# Side-chain swaps in a minibinder against a DUF2493 domain-containing protein

A tyrosine in a loop of the target, a DUF2493 domain-containing protein, met side chains from both the first and second helices of a 69-residue, three-helix minibinder. All structures and binding effects here were computed, and none was measured.

Target sequence: MTKLIDTVRLYSEHPEATSILHLDKNKYGKKPKLNILCTGSRNWTDKKLVKSVLSAYKSYDVTVIQGTSKGLDTIASEVAEELGMKTVGISAVQKYDARDLLLRNTVMVNKLEPSRDLVLAFRTSRMSKGTNDAVRKAVGRGLRVIIYTLDDKYPGGIKCSDFNLSTGADLPIVENPEVTG

Starting binder: SVEKEIEEKFDELADFVRILFEQRGLSQWAYLDFIHKVNFLVDLNAKSAQDVVNIFKEYLQKVDDKLEQ

Co-folded model of the target and the binder:
């Protein structure tokens, strides 16, 4: 079987010679759907990171789901618009009631399909209770969750934690950047 | 601009590799893991469109190596 690297090398040298890929009607003219729940700290401020991370998924027809709080939720909505992605905001009925915020997290997580969809979490510390609630619920549903945590011990001040459950571990996984140092 | 050239090359290769992984029977999760890591390295290290190509190839080599086990 032709190695992946050789196929990509041929493509980068001769992009017009990829007619085999044109024969697969599911891959041309229509991007597959991907719903991404973006959750995170109300005091998150790093928009550049959020845009960089979401930009990785532009090969999909992305809908960004977020909780309408200030901080990460607002940033995710702004970034989604800048990238031409769809966005869905889910609000708590009582924004300062902890029970309603927890229920809102459940609603958001339940809009995702574990076999398809993804959670991106951005937190200013490991002690972000609202964000950690959404993460725990997503992991409990078998969703892939990638967590960015501010941590000065790591390159660029960001620790990346990737929760790769059984649905995502059927082939070799490229090393998590936080481990390759 | 160089930044726009990098973005366009990344987007082009991301689309191609997504289709390639699917045609080879690799899971969506294998692709998502791959593209997440490649994007992170492109943001940190790429200074040209050729750097993007080289980073994609480096990580594809790791995937190829694992598939041969």
């Amino acid at each position: 079987m032709t190695k992946l690297i050789d196929t990509v090398r041929l493509y980068s040298e001769h992009p017009e010679a990829t007619s085999i890929l044109h024969l697969d009607k599911n891959k041309y003219g229509k991007k597959p759907k991907l719903n991404i729940l973006c959750t995170g700290s109300r005091n998150w401020t790093d928009k550049k990171l959020v845009k960089s991370v979401l930009s990785a998924y532009k090969s999909y027809d992305v809908t960004v789901i977020q909780g309408t709080s200030k901080g990460l939720d607002t940033i995710a909505s702004e970034v989604a618009e800048e990238l031409g992605m769809k966005t869905v905001g889910i609000s708590a009925v009582q924004k300062y009631d902890a029970r309603d915020l927890l229920l809102r997290n459940t609603v958001m997580v339940n809009k995702l399909e574990p076999s398809r969809d993804l959670v991106l979490a951005f937190r200013t510390s490991r002690m972000s209770k609202g964000t950690n609630d959404a993460v725990r619920k997503a992991v409990g549903r078998g969703l892939r969750v990638i967590i960015y945590t501010l941590d000065d011990k790591y390159p660029g001040g960001i620790k990346c934690s990737d929760f790769n459950l059984s649905t995502g571990a059927d082939l070799p996984i490229v090393e998590n950047p936080e481990v390759t140092g | 601009s160089v930044e726009k050239e990098i973005e366009e090359k990344f987007d082009e290769l991301a689309d191609f590799v997504r289709i390639l992984f699917e045609q080879r029977g690799l899971s969506q999760w294998a692709y998502l893991d791959f593209i997440h890591k490649v994007n992170f390295l492109v943001d940190l290290n790429a200074k040209s469109a050729q750097d993007v190509v080289n980073i994609f190839k480096e990580y594809l080599q790791k995937v190829d190596d694992k598939l041969e086990q």

Each variant was compared with the reference, the best design up to that point.

## Glutamate 7 to phenylalanine and arginine 24 to phenylalanine

In silico, swapping glutamate 7 and arginine 24 to phenylalanine lowered affinity for the target. In binder helix 1, position 7 lost its salt bridge to target Lys58. Phe24 lay against target Thr2, Lys3 and Leu4, without the arginine's hydrogen bonds to the Thr2 backbone and Thr7. Neither swap could be blamed individually.

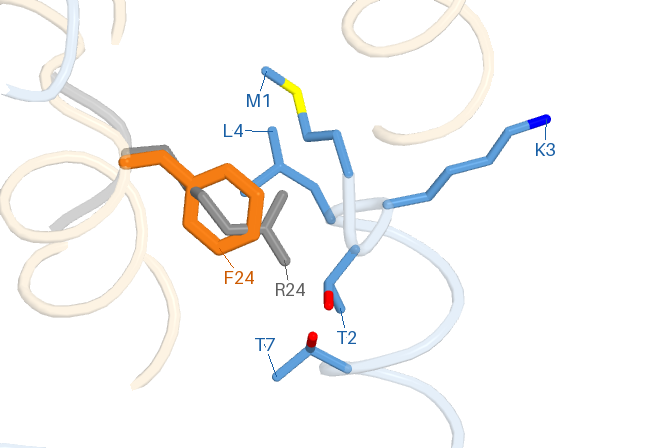
Arginine 24 to phenylalanine near target Met1, Thr2, Leu4 and Thr7, with the old side chain gray, the new one orange and target residues blue. The close-ups each come from a single predicted structure, whose polar contacts are dashed; the text goes by what most predictions agree on, which may be fewer bonds.

## Arginine 18 to aspartate

The computed result for arginine 18 to aspartate was much weaker binding. From helix 1, Arg18 had rested against target Pro32, Ser59 and Tyr60 and hydrogen-bonded to the Ser59 backbone. The variant could not be placed reliably, perhaps because a short acid supplied neither the reach nor the hydrogen-bond donor.

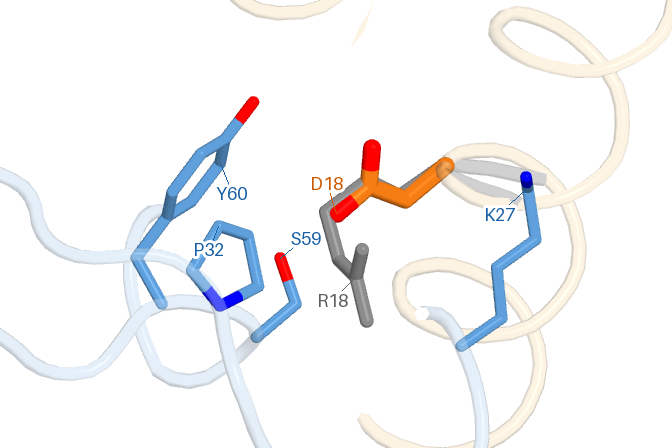
Arginine 18 to aspartate, laid onto the earlier design's pose, with target Pro32, Ser59 and Tyr60.

## Arginine 18 to leucine

When leucine replaced arginine 18 in the binder, predicted affinity fell steeply. Again no dependable binding mode emerged. Since leucine is neutral, losing arginine's length, charge or hydrogen bonding seemed a better explanation for both results than adding an acid.

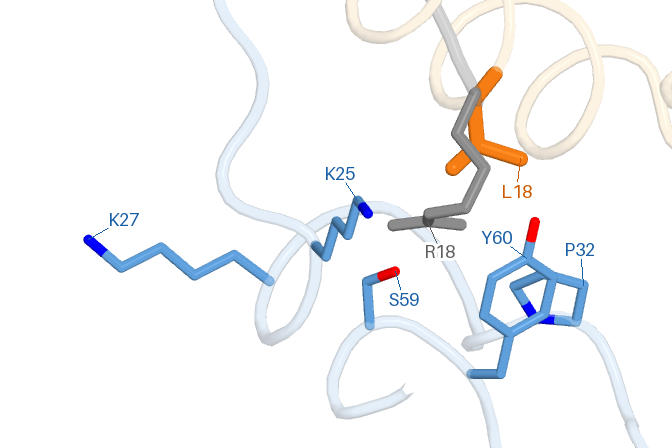
Arginine 18 to leucine, with target Pro32, Ser59 and Tyr60.

## Isoleucine 35 to phenylalanine

Isoleucine 35 to phenylalanine versus the reference gave a large predicted binding advantage to the reference. Ile35, in helix 2, had only grazed target Ala56 and Tyr57. The ring may have been too bulky there, though the variant's placement was too uncertain to tell.

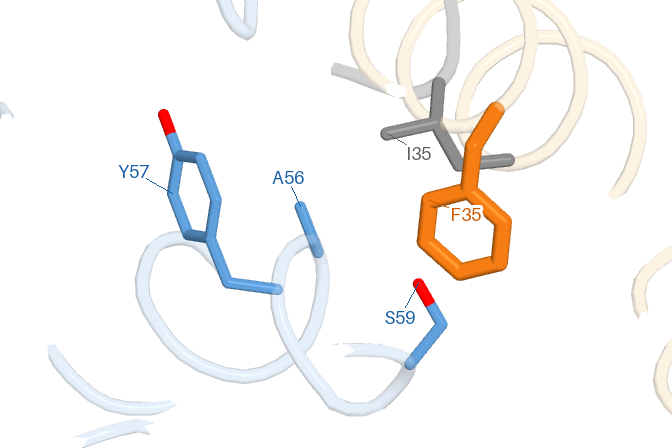
Isoleucine 35 to phenylalanine, with target Ala56, Tyr57 and Ser59.

## Histidine 36 to alanine

For histidine 36 to alanine, modelled binding was higher, and the variant became the reference. In helix 2, His36 had leaned on target Ile146, whereas Ala36 just brushed target Ala56 and Tyr57. A small, helix-favoring residue may have suited this largely nonpolar patch better than a polar ring.

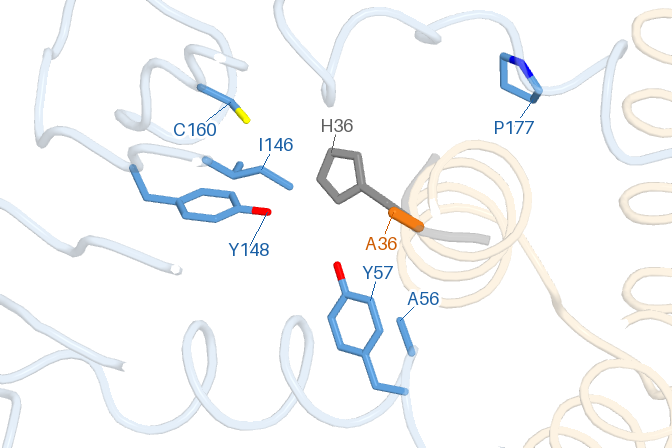
Histidine 36 to alanine, with target Ala56, Tyr57 and Ile146.

## Lysine 57 to leucine

Introducing lysine 57 to leucine gave tighter predicted binding, and the swap was kept. In helix 3, Lys57 had contacted target Ile5, while Leu57 also reached Val8 and Arg9. Leucine probably covered this target helix's hydrophobic face better. Elsewhere, binder Val17 gained contact with target Val8, and binder Leu60 left target Leu4.

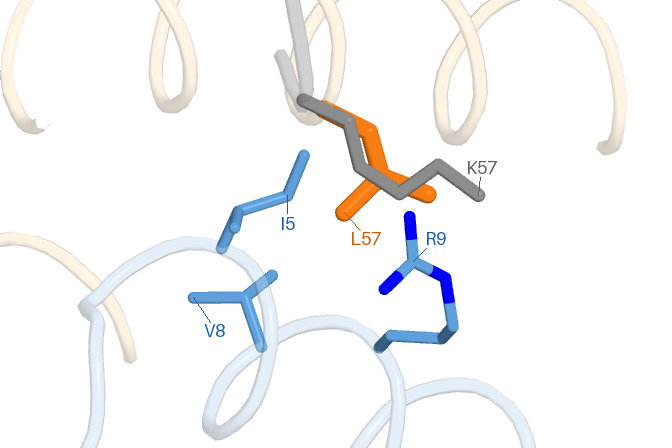
Lysine 57 to leucine, with target Ile5, Val8 and Arg9.

## Lysine 66 to isoleucine

In silico, lysine 66 to isoleucine left affinity about the same, so the reference stood. This helix 3 position exchanged a hydrogen bond to the backbone of target Asp170 for nonpolar contact with Pro172, apparently an even trade.

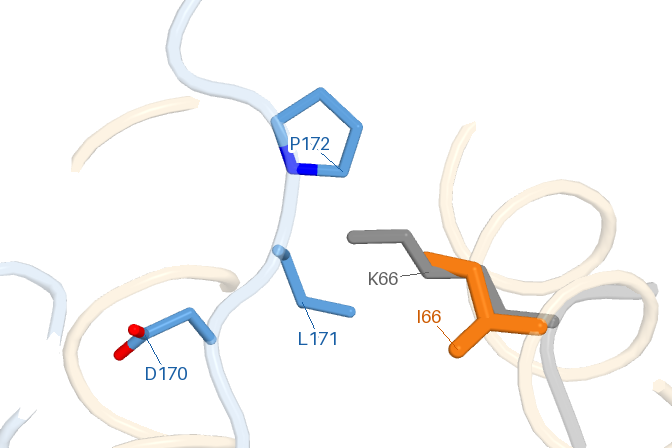
Lysine 66 to isoleucine, with target Asp170, Leu171 and Pro172.

## Isoleucine 35 to phenylalanine, alongside Ala36 and Leu57

Computed for isoleucine 35 to phenylalanine in the updated reference, binding was far weaker. Ile35 had skimmed target Ala56, and Phe35 only skimmed Ala56 and Ser59. These contacts did not explain so large a loss, but its recurrence suggested that the ring fitted poorly even beside the binder's smaller Ala36.

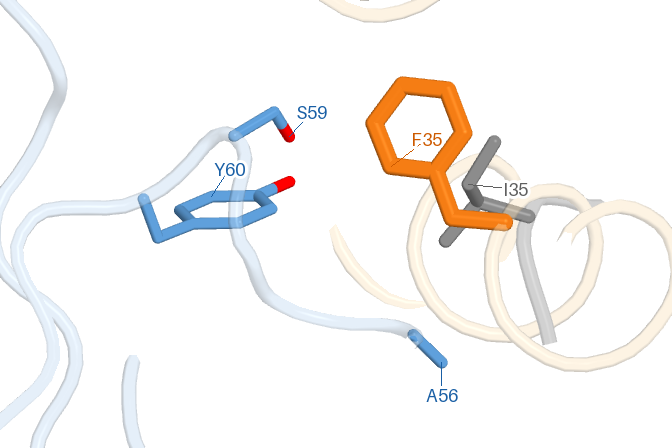
Isoleucine 35 to phenylalanine, with target Ala56, Ser59 and Tyr60.

## Leucine 26 to isoleucine and asparagine 39 to arginine

When leucine 26 to isoleucine and asparagine 39 to arginine went into the binder, predicted affinity rose, and both were carried forward. In the loop after helix 1, Ile26 settled against target Leu4, which Leu26 had scarcely reached. In helix 2, Arg39 kept the contact with target Ala56 and hydrogen-bonded to the Ser52 side chain rather than its backbone.

Binder Arg18 and Gln28 gained hydrogen bonds to target Ser59 and the Lys33 backbone, respectively, while binder Glu7 lost its salt bridge and Tyr31 its hydrogen bond. Either swap, or both, could have produced the improvement.

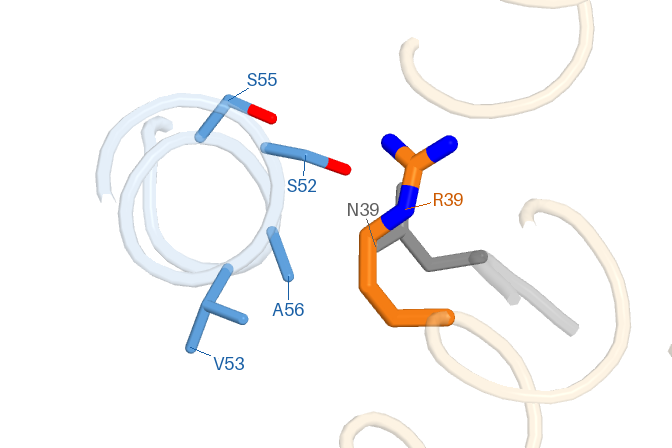
Asparagine 39 to arginine, with target Ser52, Val53, Ser55 and Ala56.

## Leucine 67 to isoleucine

Leucine 67 to isoleucine versus the reference was a tie in modelled binding, and the swap was dropped. Near the end of helix 3, both isomers made only glancing contact with target Leu4, so branching probably mattered little.

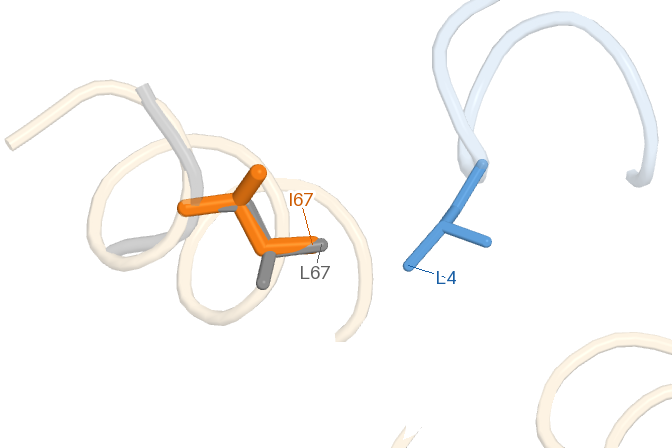
Leucine 67 to isoleucine, with target Leu4.

## Glutamine 61 to tyrosine

For glutamine 61 to tyrosine, predicted binding was lower. Both side chains met target Ile5 from helix 3, so the ring found no new partner. Binder Val17 left target Val8, and hydrogen bonds shifted around target Ser59 and Lys33, suggesting an indirect cost.

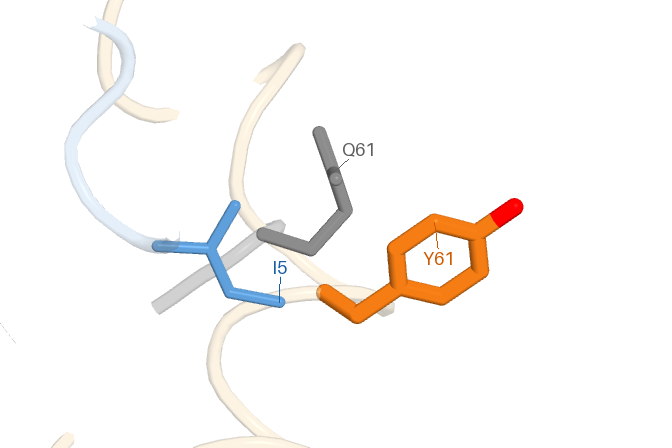
Glutamine 61 to tyrosine, with target Ile5.

## Glutamine 28 to aspartate

Introducing glutamine 28 to aspartate left computed binding steady and the reference unchanged. Early in helix 2, Asp28 still touched target Arg116 but gave up contact with Tyr60 and hydrogen bonds to the Lys33 and Arg116 backbones. Attraction to these basic target residues may have compensated.

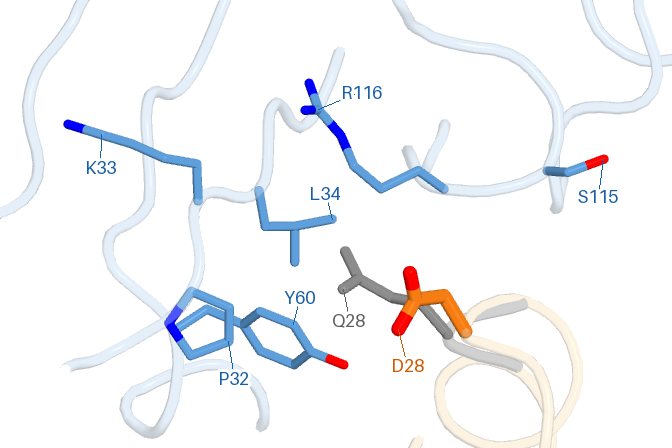
Glutamine 28 to aspartate, with target Lys33, Tyr60 and Arg116.

## Lysine 62 to proline

In silico, lysine 62 to proline reduced affinity. Neither residue made lasting contact with the target. Proline lacks the backbone amide hydrogen that helices rely on, so it probably disturbed helix 3 and shifted contacts elsewhere.

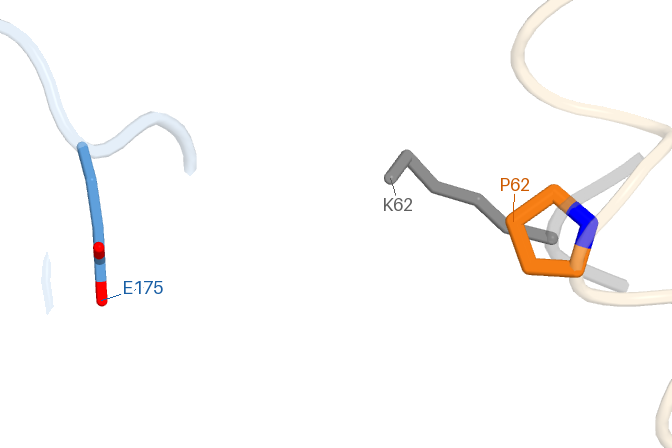
Lysine 62 to proline, with target Glu175.

## Arginine 24 to glutamine

The computed result for arginine 24 to glutamine was essentially unaltered binding, and Arg24 stayed. Arginine had contacted target Met1 and Leu4 and hydrogen-bonded to Thr2 and Thr7, while glutamine merely grazed Leu4. Those bonds thus seemed dispensable, and their loss was unlikely to explain the double phenylalanine variant by itself.

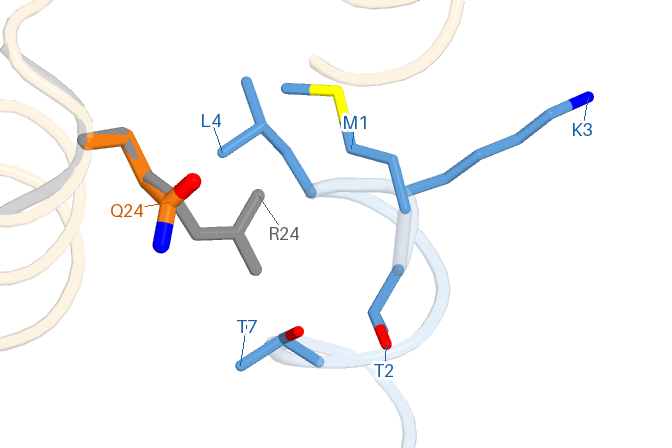
Arginine 24 to glutamine, with target Met1, Thr2, Leu4 and Thr7.

## Glutamine 23 to lysine

When lysine replaced glutamine 23, predicted affinity held, and the swap was not kept. From helix 1, Gln23 had brushed target Leu23 and Tyr28, and lysine touched His22 and Tyr28 just as lightly. The position was probably too peripheral for the charge to matter.

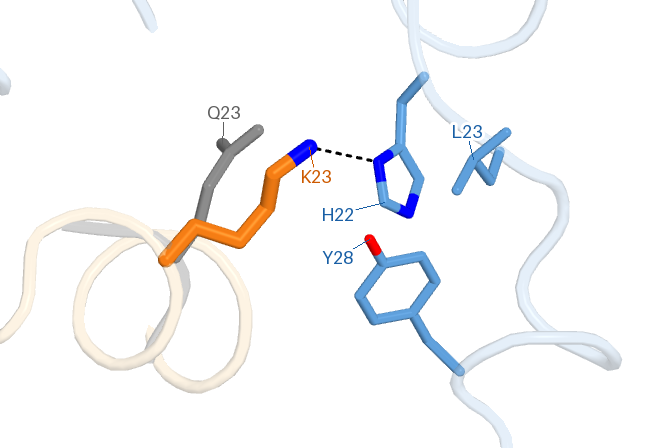
Glutamine 23 to lysine, with target His22, Leu23 and Tyr28.

## Phenylalanine 21 to glutamine

Phenylalanine 21 to glutamine versus the reference came out strongly for the reference in predicted binding. In helix 1, Phe21 had pressed against target Leu4, whereas Gln21 only skirted target Tyr60. Binder Ile26 also lost Leu4, suggesting that the polar amide disrupted a hydrophobic cluster.

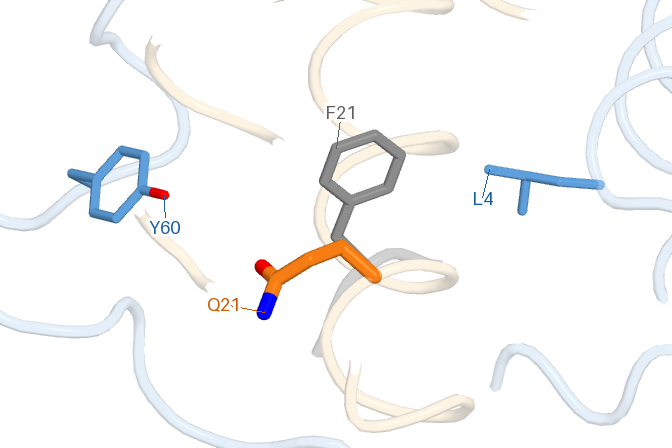
Phenylalanine 21 to glutamine, with target Leu4 and Tyr60.

## The combined swaps

The best design carried leucine 26 to isoleucine, histidine 36 to alanine, asparagine 39 to arginine and lysine 57 to leucine. It ranked far above the start in predicted binding, and its interface was modelled with confidence.

Final binder: SVEKEIEEKFDELADFVRILFEQRGISQWAYLDFIAKVRFLVDLNAKSAQDVVNIFLEYLQKVDDKLEQ

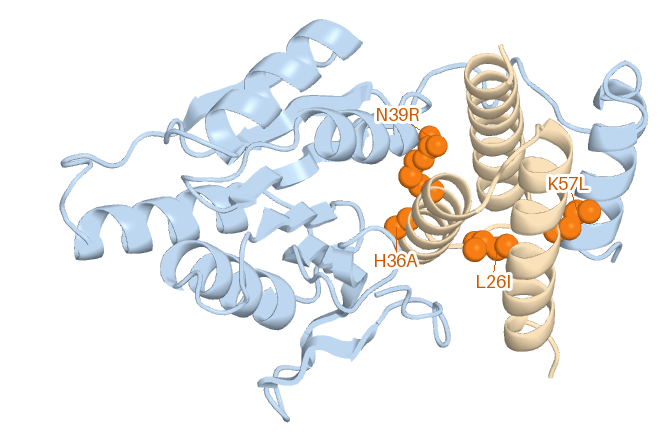
The final complex, with the target pale blue, the binder pale orange and side chains that differ from the start as orange spheres.

## What the target wanted from a binder

The predictions favored hydrophobic cover over target Leu4, Ile5 and Val8, notably from binder Phe21 and Leu57. Beside target Ser59 and Tyr60, they strongly preferred arginine at binder position 18 to aspartate or leucine. Near target Ala56, Tyr57 and Ile146, they favored modest nonpolar side chains, namely binder Ile35 and Ala36. Binder Ile26 and Arg39 were supported only as a pair.

Binder positions 23, 24, 28, 66 and 67 each tolerated a swap, even where hydrogen bonds disappeared. Beyond keeping Arg18, the predictions favored avoiding phenylalanine at 35, glutamine at 21, tyrosine at 61, proline at 62 and paired phenylalanines at 7 and 24.